# Substitutions in a minibinder against thioredoxin 1

The starting design is a 63-residue minibinder that lays its third strand alongside a strand of its target, thioredoxin 1 from Bacillaceae. Its first helix and its tail rest against neighbouring loops.

Target sequence: MTKPIEITIRKLSKPGCRPCAVLSYAMADIGDQLTQANAVVSEHDITQEPELIAQYGITGVPVMIYERNGVEVARLSGMVSAEEILEAVEYAKEVR

Starting binder: MEMDEESLAIAREEFEVFKARALEQYPGATVTSVERPDKIEFEVRAPDGRELLWAIYPEMERL

Structure prediction before any mutation:
Amino acid sequence: MTKPIEITIRKLSKPGCRPCAVLSYAMADIGDQLTQANAVVSEHDITQEPELIAQYGITGVPVMIYERNGVEVARLSGMVSAEEILEAVEYAKEVR
Amino acid sequence: MEMDEESLAIAREEFEVFKARALEQYPGATVTSVERPDKIEFEVRAPDGRELLWAIYPEMERL
Repeated sequence: MTKPIEITIRKLSKPGCRPCAVLSYAMADIGDQLTQANAVVSEHDITQEPELIAQYGITGVPVMIYERNGVEVARLSGMVSAEEILEAVEYAKEVR
Repeated sequence: MEMDEESLAIAREEFEVFKARALEQYPGATVTSVERPDKIEFEVRAPDGRELLWAIYPEMERL
């Protein structure tokens, strides 16, 4: 039996960030589709985890880091669309 | 929707940091970018064929 590929999406944001809030709304709209695609979203508030700024080399928020088996395979920044969020999941699964 | 100048400046800064980190992590990788009106797309092709896709949209908040 083949284990399905799981994608972890690390969503880096901060309180009071308007583009972050817009992204969160888009993410909520597609929660079922993300689950069906075997994508797990991990929420990270960079004011609580400031080490992530240097770890991922970000200069703005929001940023979504897509990981497969602990390795970054894709990254989307800014107010991306729900369609792009889902497309990146499928892209992340197919990256060799 | 077109990126404003602040968002574009943020995107360019992130590209330079991302490029440096990608080349450090994947020696021999090819890094390219395409600036579009609404985003900057980044492509890192590792020697083993892996790609990273990065898009910046018009509104981000600078840290």

The binder's strand makes backbone hydrogen bonds to target R75 and S77, its helix lies across target G57 and T59, and its last residue, L63, settles among target I46, I53 and I58. All structures and outcomes here are model-based predictions, untested by experiment.

## E51L/I56N/E59D

Binder E51 grazes target Y91, strand residue I56 grazes target S77, and loop residue E59 rests on target M79. How does E51L/I56N/E59D alter the way the binder recognises the target?

Prediction: Recognition worsens, so the starting design remains the current lead. No reliable bound structure emerges to explain why.

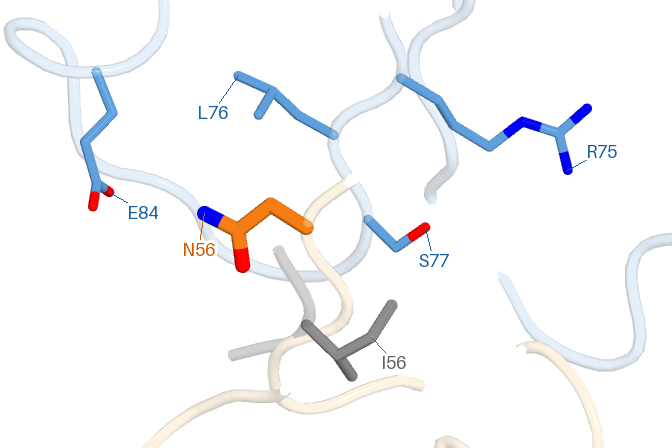
I56N laid onto the earlier pose near target R75, L76, S77 and E84, with the old side chain gray, the new one orange and target residues blue. In every panel, a dashed line is a polar contact in that particular model; some don't hold up in repeat predictions, and the text doesn't count them.

## E51A/E59K

Does the binder bind better with E51A/E59K, which trims the glutamate near target Y91 and reverses the charge beside target M79?

Prediction: No, worse. The binder's placement is uncertain, and neither substitution can be blamed alone.

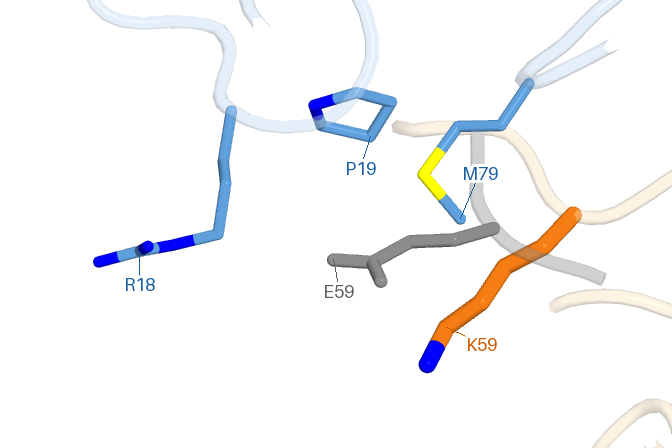
E59K near target R18, P19 and M79.

## W54Q/E59A

Binder strand residue W54 lies against target R75 and L76, and binder E59 against target M79. Would the binder bind better or worse after W54Q/E59A?

Prediction: Worse, apparently. Smaller side chains may sacrifice packing, but there is no dependable pose to check.

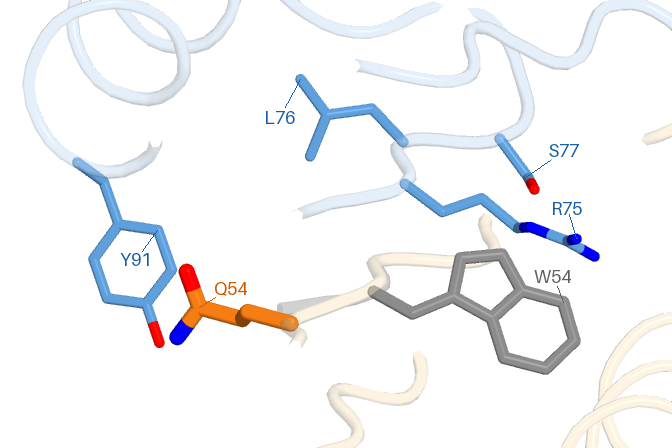
W54Q laid onto the earlier pose near target R75, L76 and Y91.

## F18Q/E59Q

Binder helix residue F18 leans on target R75, while binder E59 meets target M79. Does F18Q/E59Q improve complementarity at the interface?

Prediction: Yes, binding improves greatly, and this variant becomes the current lead. Binder Q18 hydrogen-bonds to the backbone of target G57, and binder Q59 adds a backbone bond to target M79. Satisfying exposed backbone groups probably helps, though each substitution's share is unknown.

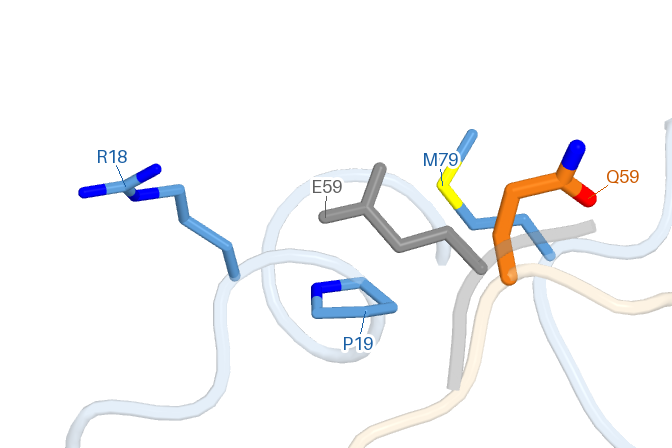
E59Q near target R18, P19 and M79.

## Q18M

Methionine replaces the amide that bonds to target G57. Does the Q18M variant bind more tightly than the current lead?

Prediction: No; binding is far weaker. Binder M18 only brushes target G57 and R75, although binder W54 gains a hydrogen bond to target E72. Like phenylalanine, methionine lacks a side-chain hydrogen-bond donor, which this site seems to reward.

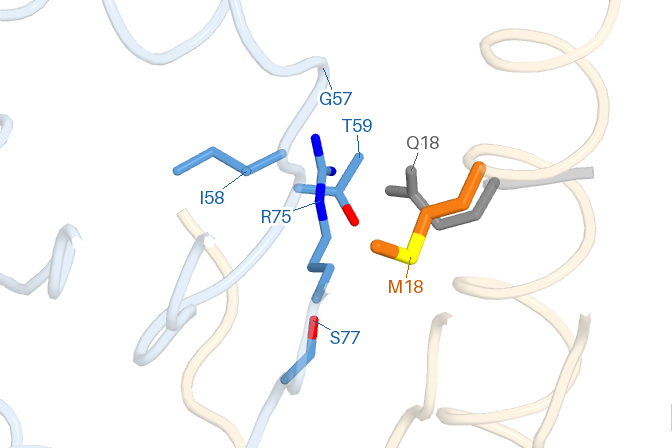
Q18M near target G57, R75 and S77.

## Y57I/Q59P/L63A

Binder Y57 covers target G78 to V80, binder Q59 bonds to target M79, and binder L63 nestles among the target's isoleucines. How does Y57I/Q59P/L63A alter recognition?

Prediction: Recognition worsens sharply, with no trustworthy pose. Proline has no backbone NH to donate and alanine fills less hydrophobic space than leucine; either could matter, as could losing the aromatic ring.

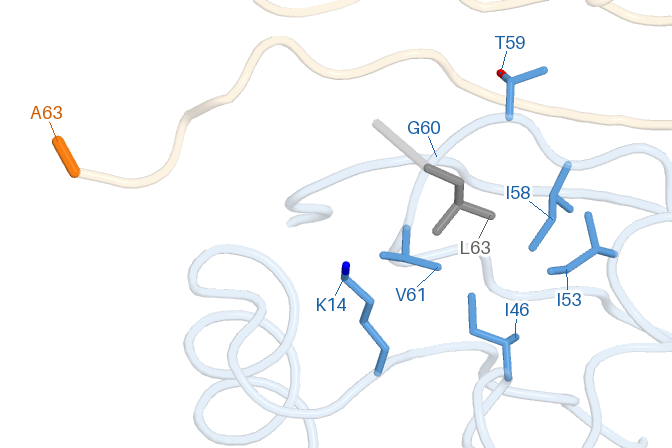
L63A laid onto the earlier pose near target I46, I53, I58 and V61.

## R21T

Binder helix residue R21 hydrogen-bonds to the backbone of target A54, Q55 and Y56. Does the binder bind better with R21T?

Prediction: No, much worse. Binder T21 bonds to target G57 instead, and binder Q18 switches from that glycine to target S77. Arginine's reach and positive charge probably suit the carbonyls at the end of this target helix.

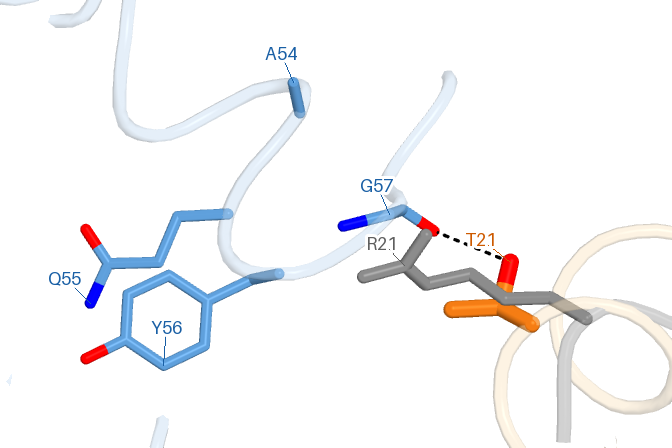
R21T near target A54, Q55, Y56 and G57.

## A55G/P58A/M60Q

Binder A55 pairs with the backbone of target R75 and S77. In the following binder loop, P58 has no lasting contact and M60 touches target S77. Would binding be better or worse after A55G/P58A/M60Q?

Prediction: Better, and all three substitutions are carried forward. The pose shifts: binder A58 forms a backbone bond to target S77, while binder G55 and Q60 make only faint contact. Binder M1 and E13 now reach target M79 and T59, respectively. Replacing proline frees a backbone NH, which may let the strands pair differently, but no variant isolates this effect.

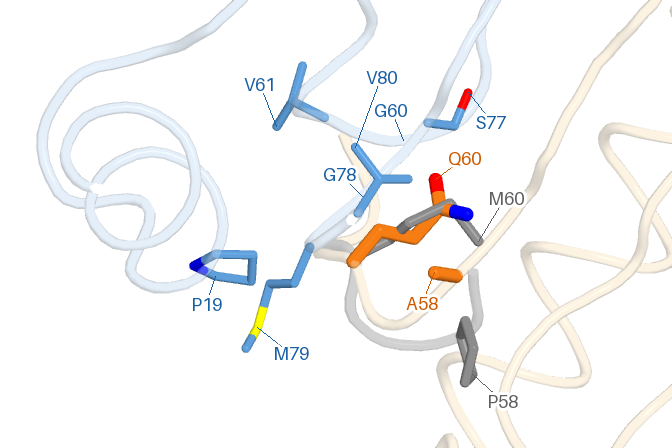
M60Q and P58A near target G60, V61, S77 and G78.

## M1I

The binder's first residue, M1, rests on target M79. Does M1I improve complementarity?

Prediction: No, binding is about unchanged, and the current lead stays. Isoleucine scarcely reaches target M79, suggesting that this contact contributes little.

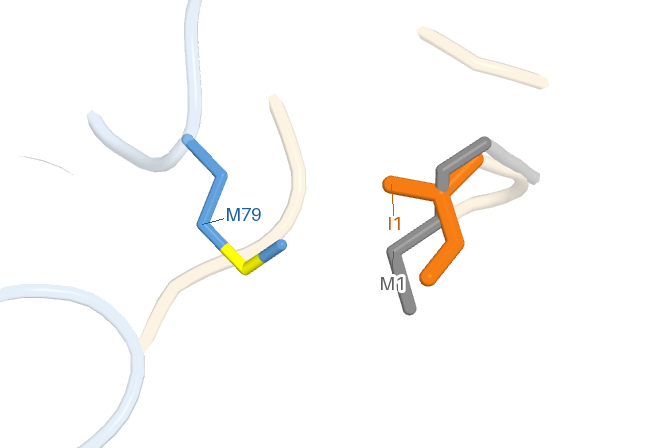
M1I beside target M79.

## Q60I

Binder Q60 skims target G60, V61 and S77. Does the Q60I variant hold the target more tightly than the current lead?

Prediction: No; binding is much weaker. Isoleucine presses against these residues, but the binder's helix loses the contacts of its E13 and V17 with target T59 and G57. A rigid, branched side chain may improve local packing at the expense of the overall fit.

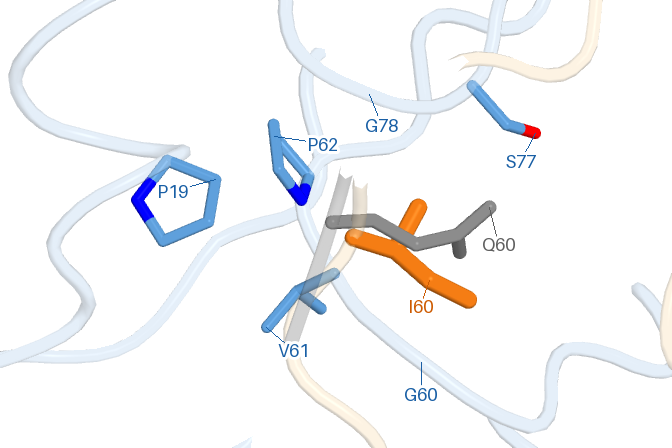
Q60I near target G60, V61 and S77.

## W54R

In the current lead, W54 pairs with the backbone of target V73 and R75 and lies against target E87, A88 and Y91. How does W54R alter recognition?

Prediction: Recognition improves, making this the current lead. Arginine retains the backbone bonds and the contact with target Y91. Its charge may suit the acidic target helix nearby, though no new salt bridge appears to explain the gain.

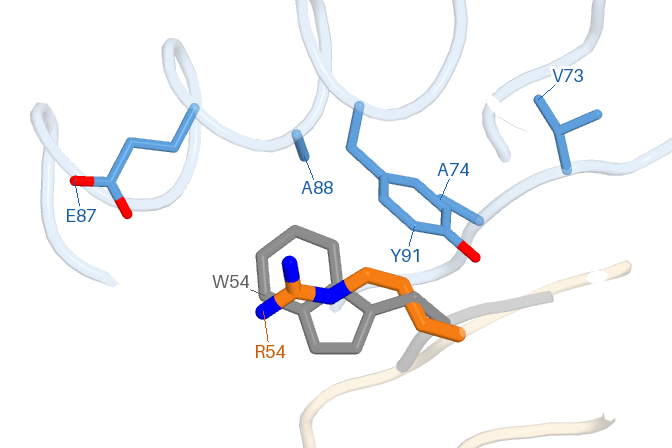
W54R near target V73, E87, A88 and Y91.

## R50D/E51Q/E61F

Binder loop residues R50 and E51 touch target R96 and Y91, respectively, and binder E61 forms a salt bridge with target K14. Does the binder bind better with R50D/E51Q/E61F?

Prediction: No, far worse. Binder Q51 gains hydrogen bonds to target Y91 and R96, but binder D50 hardly meets the target, and binder F61 trades the salt bridge for packing. Binder E14 also loses its salt bridge to target R75. The lost charge pairs plausibly outweigh the gains.

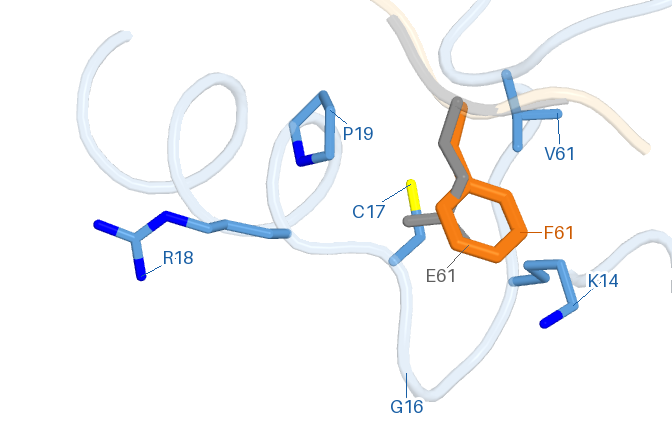
E61F near target K14, C17, P19 and V61.

## I56H/Q59D

Binder I56 now pairs with target R75 and S77 and leans on target L76 and E84; binder Q59 bonds to target M79. Does I56H/Q59D improve complementarity?

Prediction: No, binding worsens greatly. The backbone bonds at both positions survive, and histidine touches target L76 and V80, so local contacts explain little. A polar ring against leucine or an acid beside methionine may be costly.

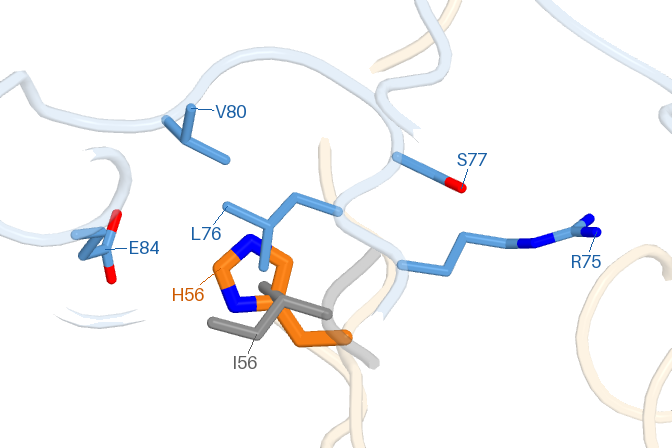
I56H near target L76, V80 and E84.

## E13Q/L52D/A58L

Binder E13 touches target T59, binder L52 lies against target R96, and binder A58 bonds to target S77. Does the E13Q/L52D/A58L variant bind more tightly than the current lead?

Prediction: No; binding is far weaker. Binder Q13 and D52 make little or no contact, while binder L58 adds packing against target G78, M79 and V80. Its bulk may unsettle the binder's helix, which loses contacts, but the substitutions cannot be separated.

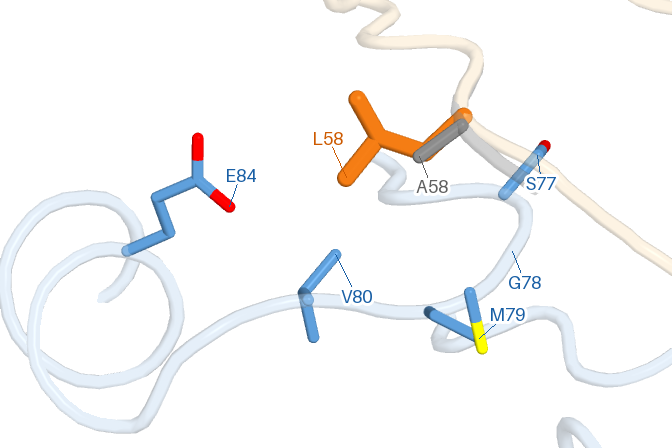
A58L near target S77, G78, M79 and V80.

## E14D/K39R/L52D

Binder E14 hydrogen-bonds to target T59 and pairs with the charge of target R75. Binder K39, on the second strand, bridges to target E84, and binder L52 meets target R96. Would binding be better or worse after E14D/K39R/L52D?

Prediction: Neither, it should be similar, and the current lead stays. Binder D14 and R39 keep their salt bridges, but the shorter D14 lets go of target T59. A new salt bridge from binder D52 to target R96 may compensate.

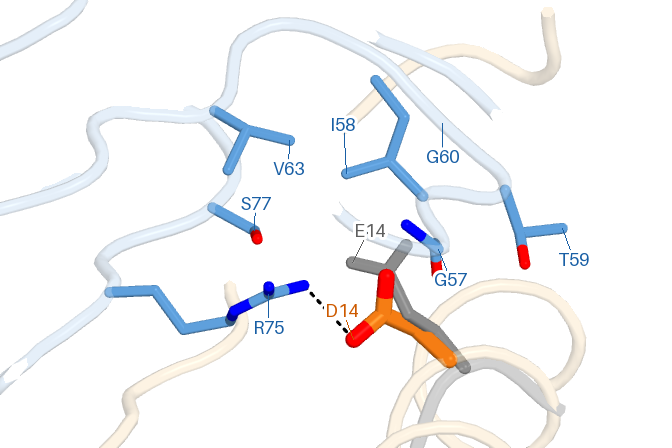
E14D near target I58, T59 and R75.

## Y26F

Binder loop residue Y26 hydrogen-bonds to target R96. Does Y26F, which removes its hydroxyl, improve complementarity?

Prediction: No, binding is about the same, and tyrosine stays. The bond disappears, so it is probably worth little, as is common for exposed hydrogen bonds.

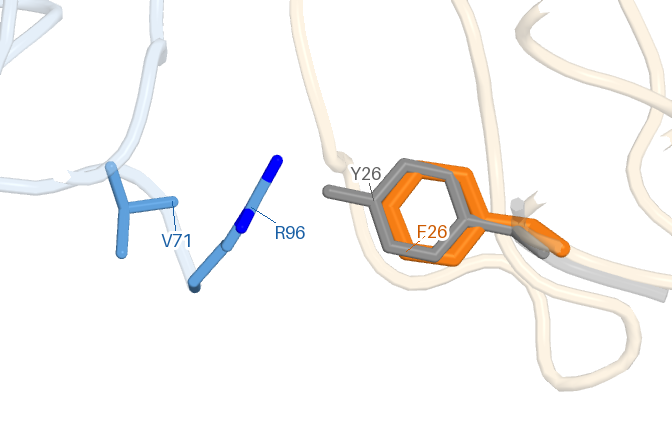
Y26F near target V71 and R96.

## L53V

Binder strand residue L53 rests on target E72 and V73. How does L53V alter recognition?

Prediction: Recognition is essentially unchanged, and leucine stays. Valine, well suited to strands, still touches target V73, which seems sufficient.

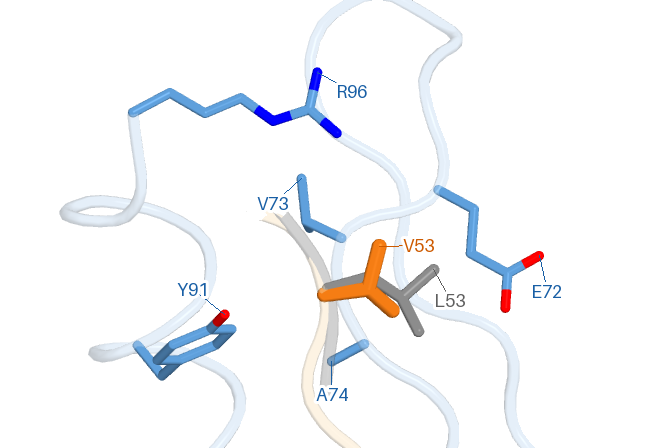
L53V near target E72, V73 and A74.

## What the target wants from a binder

The best design carries F18Q/W54R/A55G/P58A/E59Q/M60Q and is predicted to bind far better than the start.

Final binder: MEMDEESLAIAREEFEVQKARALEQYPGATVTSVERPDKIEFEVRAPDGRELLRGIYAQQERL

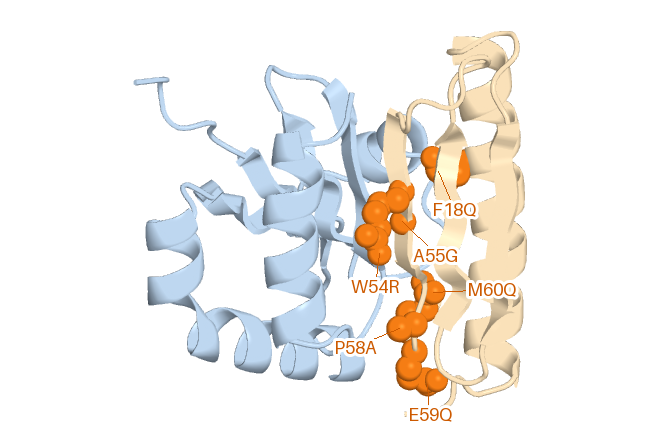
The whole final complex, with the target pale blue, the binder pale orange and side chains that differ from the start as orange spheres.

The predictions favor backbone pairing along target V73, R75, S77 and M79 through binder positions 54, 56, 58 and 59. Arginine is preferred to tryptophan at 54. Hydrophobic I56, small A58 and neutral Q59 in the binder are supported only by combined substitutions, as are its acidic E61 facing target K14 and its L63 among the target's isoleucines.

On the binder's helix, single substitutions point to long hydrogen-bond donors, Q18 and R21, facing the target backbone from A54 to G57. Binder positions 1, 26 and 53 tolerate conservative changes. The predictions disfavor a nonpolar residue at binder position 18, a short one at 21 and isoleucine at 60, where closer local packing comes with lost contacts elsewhere.